Changing a nanobody against a DUF6033 family protein

The target is a DUF6033 family protein from an unclassified Clostridium, or possibly one domain of it: MTLEINNNLDSTNEYFKSLCEKFPNIKFNMTTDKVGSGTQLTVNLSPKLVEKMSKNPKLAEDIEKALSTEPATFEWLKNMCKTNGQELSTRYVVYDENGESVSSSELRTISNDNFSKIHKYDENRNKNIKK

The starting nanobody, numbered sequentially along its chain: DVQLVESGGGSVQAGGSLRLSCAASGKTLSDSNIGWFRQAPGKEREGVAAGLPRKGLYYYADSVKGRFTVSLDNAENTVYLQMNSLKPEDTALYYCAASDFNSRYGPGEGDFEYWGQGTQVTVSS

Structure prediction before any mutation:
């Protein structure tokens, strides 16, 4: 076992911790699973992406700019639901190892006894990396 | 000085299609919160569609879902409302609306600062 291997893992985890501190209103997970909640903004980041960001400040800057818009998007969705007598039952945003993201939101109507499930598929393939 | 100008309204038979345009000056729509609203005679104005073009995120009222689609032409700074399978109950004056992405977070009428003059859509049975 070498110190360089430990330093790389420490560097990645240290960067991830700093990312969580920078965006305290985002719950980050190191996964590509498509899971989230309607009450807590969830952003899932590929572990390989986090490792790349820890070693590449330009990549980190580009992805962090994209991340900075996620809280406003989450609030927009919640306000849309309030306007329409609905609630946001789930939302997730997933960034793959190349920095491309996909997202999805599931809405539920709360205005009567017969709930109608409204699915809004939102696939946003962003290249969050400047060339 | 922000201006929104709608066009593309007109008369069609039920089942027909129309595409409304909203050209903007003084504001970049790709960075905006945008909405489409309509008001039928004797009724309150209602939201039809809203979205965040930067995120590719668009929401539609249940009454138009699957029939109406919003899109953006960033080069022309113009947002469109494609209306298919039109019904007589879609008859209304249609308005385009916009606000800064960061100033308001929602699709409600009160979330928009800038409004167009409206374009009339009439659907006959």
């Amino acid at each position: 076992m070498t110190l360089e291997i430990n330093n790389n893992l420490d560097s990645t985890n240290e960067y991830f911790k700093s990312l969580c501190e920078k965006f305290p209103n985002i719950k980050f997970n190191m996964t590509t699973d498509k899971v989230g909640s309607g009450t807590q903004l969830t952003v899932n980041l590929s572990p390989k992406l986090v490792e790349k960001m820890s070693k590449n400040p330009k990549l980190a800057e580009d992805i962090e700019k994209a991340l900075s818009t996620e809280p406003a998007t989450f609030e927009w969705l919640k306000n849309m639901c309030k306007t329409n007598g609905q609630e946001l039952s789930t939302r997730y945003v997933v960034y793959d190892e190349n920095g491309e993201s996909v997202s999805s939101s599931e809405l539920r109507t709360i205005s009567n006894d017969n709930f109608s499930k409204i699915h809004k598929y939102d696939e946003n393939r962003n290249k969050n990396i400047k060339k | 000085d922000v201006q929104l100008v709608e066009s593309g309204g007109g008369s069609v038979q039920a089942g027909g299609s129309l595409r409304l345009s909203c050209a903007a000056s003084g504001k970049t729509l790709s960075d905006s919160n945008i909405g489409w609203f309509r008001q039928a005679p004797g009724k309150e104005r209602e939201g039809v569609a809203a979205g965040l073009p930067r995120k590719g995120l668009y929401y539609y009222a249940d009454s138009v879902k699957g029939r109406f689609t919003v899109s953006l032409d960033n080069a022309e700074n113009t947002v469109y409302l494609q209306m298919n399978s039109l019904k007589p109950e879609d008859t209304a004056l249609y308005y385009c609306a916009a606000s800064d992405f960061n100033s308001r977070y929602g699709p409600g009428e009160g979330d928009f600062e800038y409004w167009g003059q409206g374009t009339q859509v009439t659907v006959s049975s």

All structures here are computed, and every statement about binding rests on a predicted interface rather than a measurement.

The first variant makes the change K55Y in the binder's CDR2, and it ranks far lower than the starting design, our initial incumbent. The lysine hydrogen-bonds to target T69, packs against T69 and T73, and forms a salt bridge with E70. With tyrosine, the complex cannot be modelled confidently. Losing the positive charge beside E70 is a plausible cause, so K55 stays.

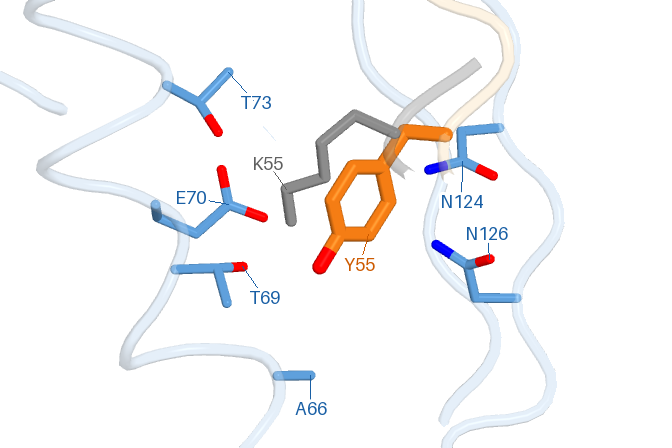
K55Y overlaid on the earlier pose near target T69, E70 and T73, with the old side chain gray, the new one orange and target residues blue. The close-ups each come from a single predicted structure, whose polar contacts are dashed; the discussion ignores those that don't recur across predictions.

G106N, in CDR3, is expected to give a weaker binder. The glycine only grazes target W76 and N79, and the asparagine variant has no reliable placement. Glycine fits tight spaces and allows unusual backbone angles, either of which could matter here. It is retained.

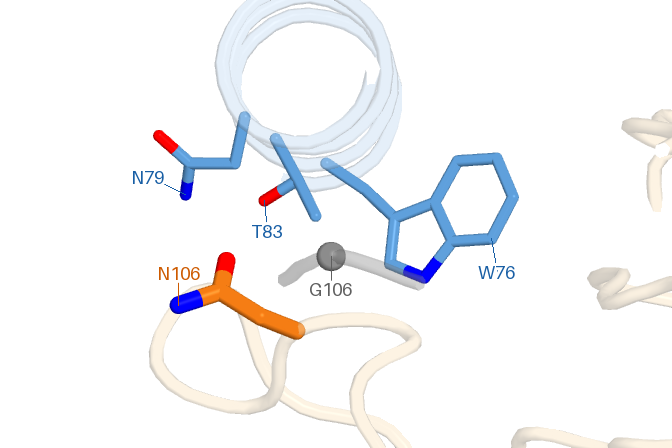
G106N beside target W76, N79 and T83.

Next door, Y105H ranks higher than the incumbent. Both rings pack against target A72 and E75, and both residues hydrogen-bond to N79 through the backbone, so the contacts do not explain the gain. The smaller, more polar histidine may simply sit more comfortably beside the glutamate. This variant becomes the incumbent.

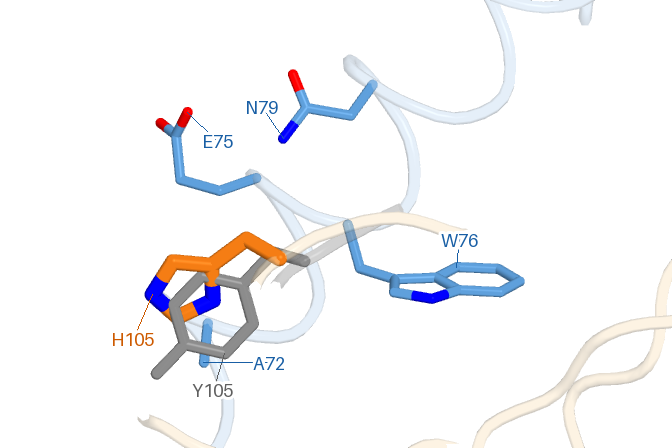
Y105H with target A72, E75, W76 and N79.

With H105 in place, G106I ranks far lower. Glycine's light touch on target W76 and N79 gives way to an uncertain pose. Isoleucine branches close to the backbone and could crowd the target helix or distort the loop, so it is dropped.

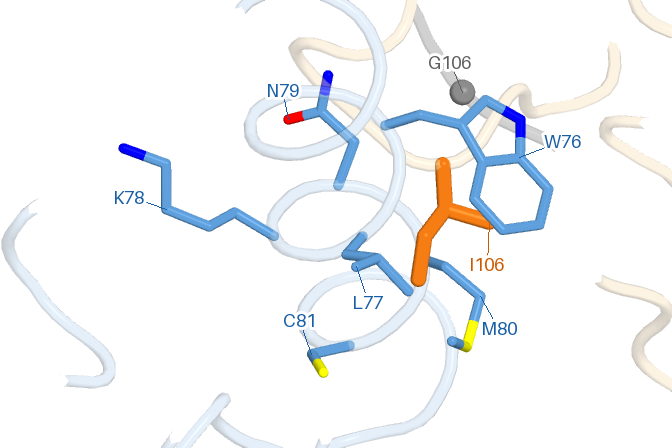
G106I overlaid on the earlier pose near target W76, N79 and M80.

G106S is expected to be a much weaker binder than the incumbent. Serine adds very little bulk next to target W76 and N79, yet no dependable pose emerges. That suggests even a small side chain is too much, or that the loop needs glycine's backbone freedom.

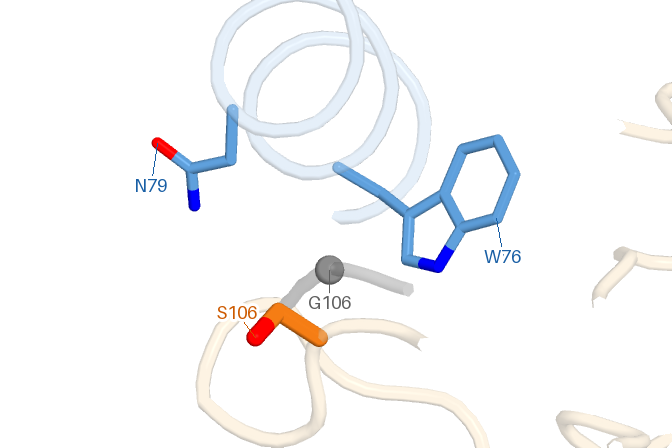
G106S beside target W76 and N79.

A charged replacement, G106E, ranks far below the incumbent. Again the model cannot settle on a complex. Burying a carboxylate near target W76 would be costly, but neutral replacements also lose, so charge need not be the reason.

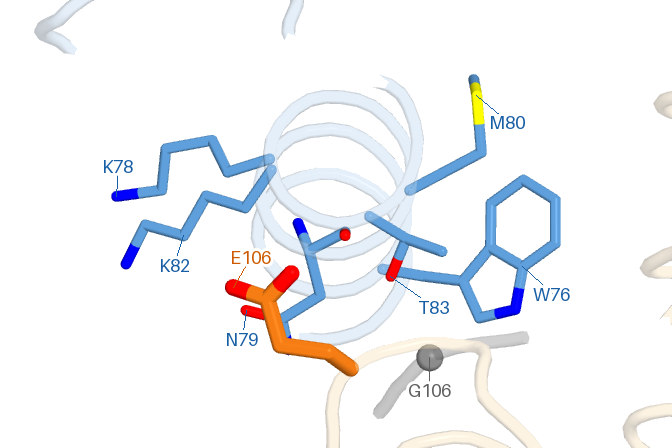
G106E overlaid on the earlier pose near target W76, N79 and K82.

Pairing K55L in CDR2 with E109F in CDR3 yields a variant that ranks far lower. In the incumbent, K55 engages target T69, E70 and T73 and makes a backbone hydrogen bond to N124, while E109 has no lasting contact. The variant's placement is unreliable. Leucine can supply neither the salt bridge nor the side-chain hydrogen bond, which echoes K55Y, though E109F may share the blame. Neither change is kept.

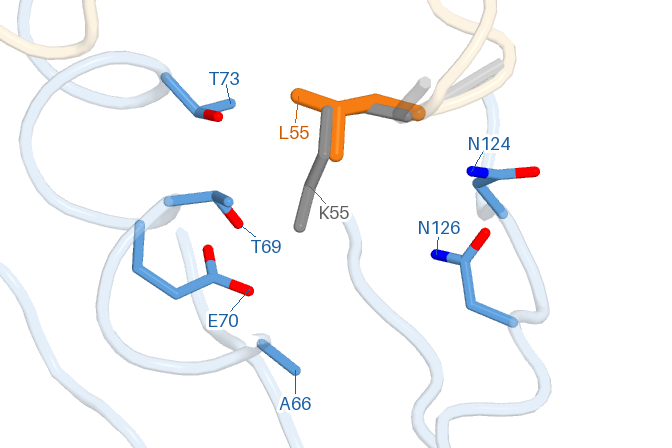
K55L overlaid on the earlier pose near target T69, E70, T73 and N124.

The change G106Y is expected to make a far weaker binder. An aromatic ring might in principle pack against target W76, which glycine only brushes, but no trustworthy pose results. With small, large, polar and hydrophobic replacements all ranking lower, the likeliest requirement is glycine itself.

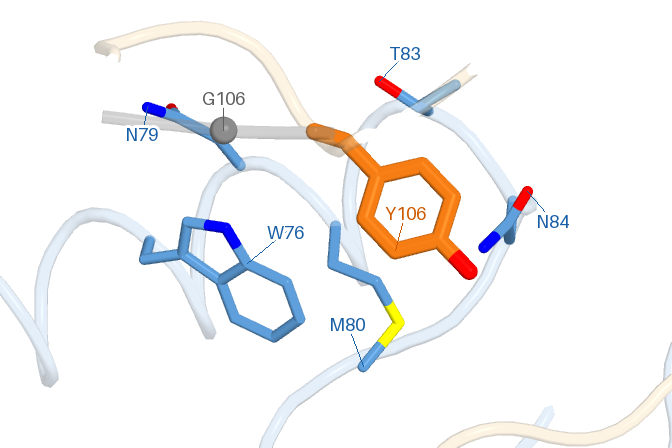
G106Y among target W76, N79, M80 and T83.

In CDR2, G51L ranks far lower than the incumbent. This glycine also lies at the edge of target W76, and leucine leaves the complex poorly defined. The added bulk may obstruct the tryptophan or disturb the binder's own loop. A faint contact does not necessarily mean there is room to fill.

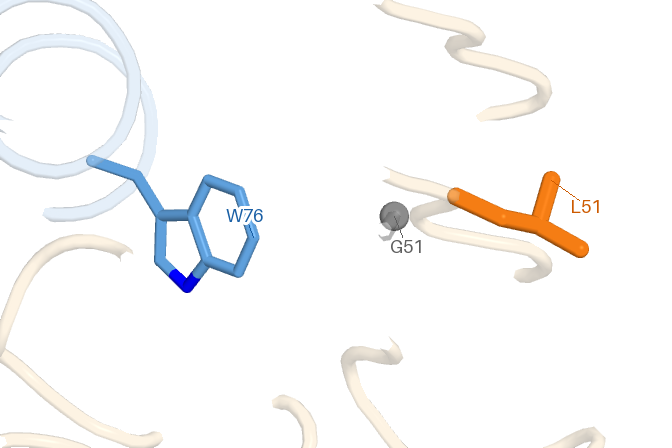
G51L beside target W76.

Together, F101I and P107L in CDR3 are expected to produce a much stronger binder. F101 packs against target T69 and A72, whereas isoleucine keeps only A72. P107 packs against M80, and leucine extends that contact to W76 and N79. Elsewhere, binder Y59 gains packing with target T83, and binder H105 with W76. Fuller coverage of the hydrophobic patch around W76 and M80 is an attractive explanation, but the pair does not reveal each change's share. Both enter the new incumbent.

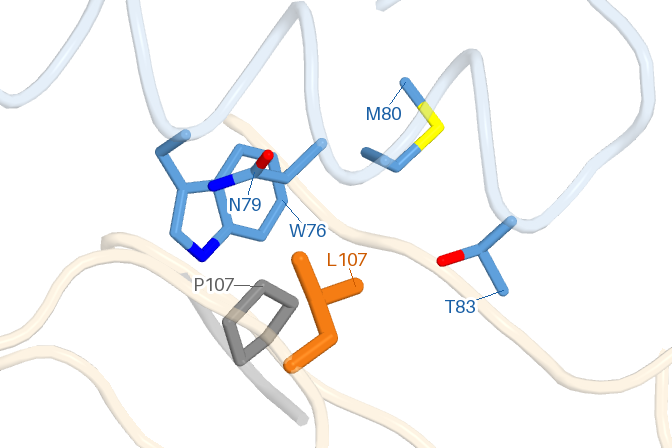
P107L with target W76, N79, M80 and T83.

Combining G51L with R54L in CDR2 gives a far lower ranking. G51 skims target W76, R54 has no persistent contact, and the variant cannot be placed with confidence. G51L has already done similar damage alone, so this says little about R54L. Both are discarded.

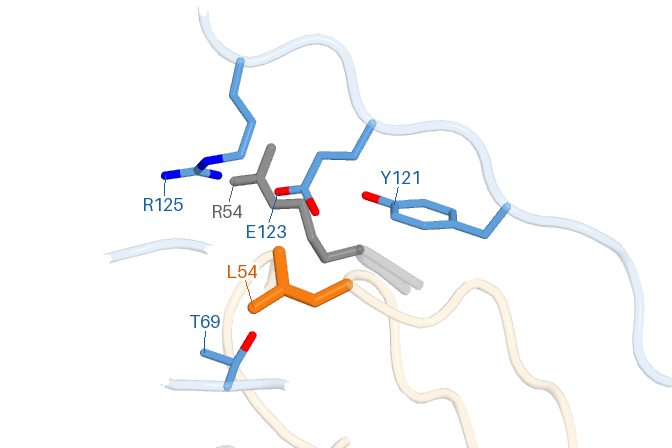
R54L overlaid on the earlier pose near target Y121, E123 and R125.

The CDR2 pair Y58M and Y59F is expected to be a much weaker binder. Y58 lightly touches target W76, while methionine makes no stable contact. Y59 packs against target M80, T83 and N84; phenylalanine keeps M80 but trades the others for W76 and the target's L107.

The pose also shifts. Binder N33 now packs against W76 instead of hydrogen-bonding to it, and binder I101 gains packing there. Binder H105 loses target E75 and exchanges its backbone hydrogen bond to N79 for a side-chain one. The tyrosine hydroxyl at 59 may help position the binder near polar T83 and N84, although Y58M could also cause the shift. The incumbent stands.

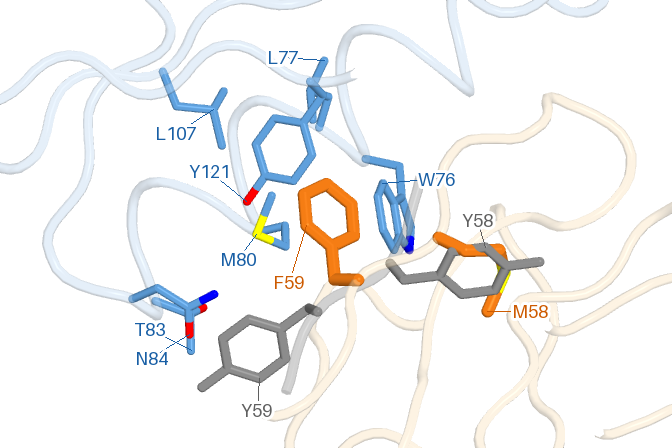
Y59F and Y58M with target W76, M80, T83, N84 and Y121.

On its own, R54N ranks about level with the incumbent. Arginine has no consistent partner on the target, and asparagine just reaches target N126. The position appears peripheral, with little depending on its charge. R54 remains.

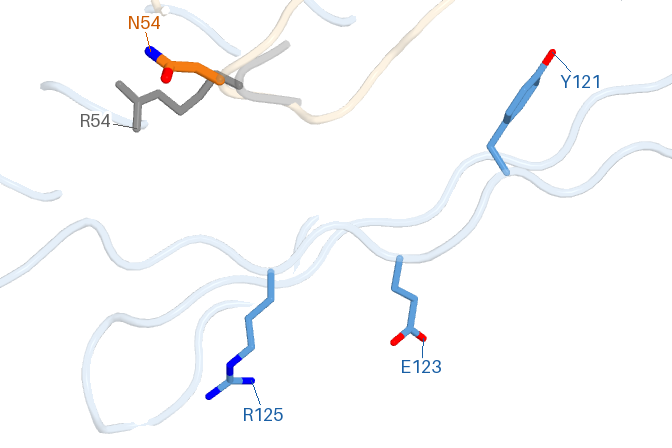
R54N near target Y121, E123 and R125.

A variant carrying N102D and H105Y in CDR3 ranks far lower. N102 sits lightly against target S68, T69 and A72, and aspartate loses that touch. Tyrosine at 105 preserves histidine's contacts with A72, E75 and N79 but misses W76, while binder L107 loses its packing with N79. This agrees with the earlier preference for histidine, but a new negative charge near an acidic stretch of helix could contribute too. Neither change goes forward.

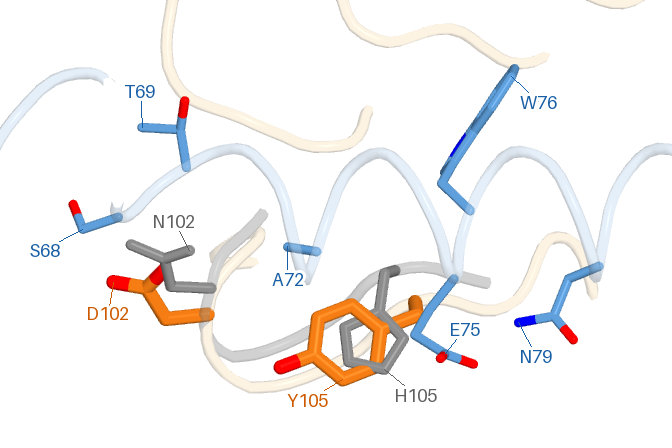
H105Y and N102D with target S68, T69, A72, E75, W76 and N79.

Back in CDR2, Y59W is expected to be a stronger binder. The incumbent's tyrosine packs against target M80, T83 and N84. Tryptophan keeps M80 and T83 and hydrogen-bonds to N84. Tyrosine makes such a bond in the starting design too, so the advantage may lie in offering a broader ring along with a hydrogen-bond donor. W59 joins the incumbent.

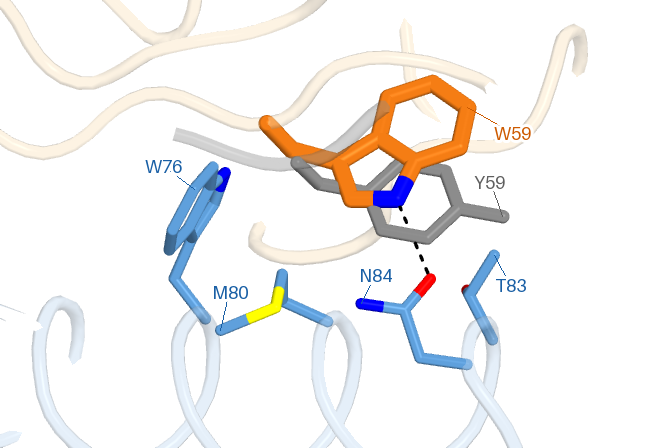
Y59W with target W76, M80, T83 and N84.

W59Y in CDR2 together with L107G in CDR3 ranks far below that incumbent. The restored tyrosine contacts target M80 and hydrogen-bonds to N84, but lacks tryptophan's packing with T83. Glycine gives up leucine's packing against W76, N79 and M80, leaving only a faint touch on M80, and binder L57 loses target D122. Removing the leucine probably leaves a gap over the hydrophobic patch, though the reversal at 59 is likely to cost something as well. Both changes are rejected.

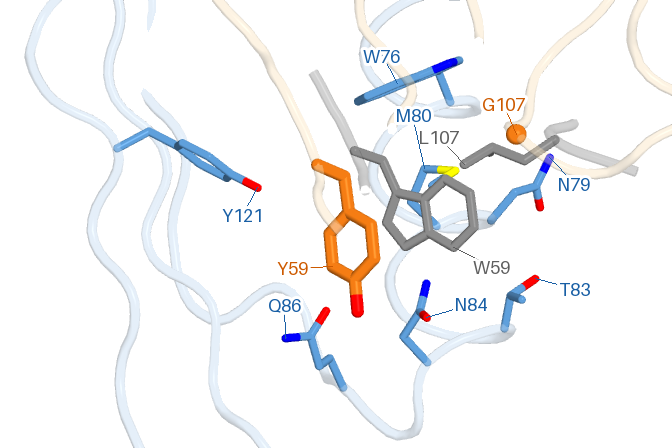
W59Y and L107G with target W76, N79, M80, T83 and N84.

The best design overall carries Y59W, F101I, Y105H and P107L. It ranks far higher than the start, and its interface is predicted with confidence.

Its sequence is: DVQLVESGGGSVQAGGSLRLSCAASGKTLSDSNIGWFRQAPGKEREGVAAGLPRKGLYWYADSVKGRFTVSLDNAENTVYLQMNSLKPEDTALYYCAASDINSRHGLGEGDFEYWGQGTQVTVSS

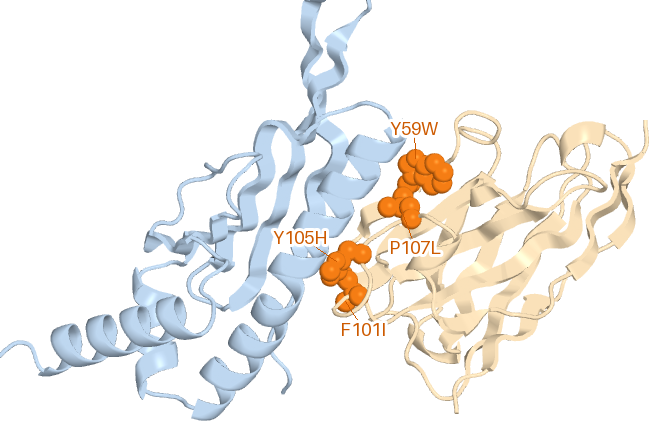
The final complex, with the target pale blue, the binder pale orange and side chains that differ from the start shown as orange spheres.

The predictions favor a binder that covers the target's helical face from T69 to N84, centered on W76 and M80. Binder L52, L57 and L107 surround W76 with aliphatic side chains, and N33 hydrogen-bonds to it, although N33, L52 and L57 are never varied here. Position 59 favors a large aromatic donor, best tryptophan, to cover M80 and T83 and reach N84. At 105, histidine is preferred to tyrosine against A72, E75 and W76, with its backbone bonded to N79. I101, against A72, and L107 are supported as a pair.

Toward the other end of the helix, the predictions favor lysine at binder position 55, facing T69 and E70. Nearby, binder K55, L57 and Y58 also reach the target's strand at Y121, D122 and N124, while position 54 tolerates asparagine. They argue against replacing K55 with an uncharged hydrophobic residue, putting leucine at 51, or adding any of the tested side chains at 106. Removing the side chain at 107, placing aspartate at 102 and making Y58M with Y59F also look unfavorable, though that evidence comes only from paired changes.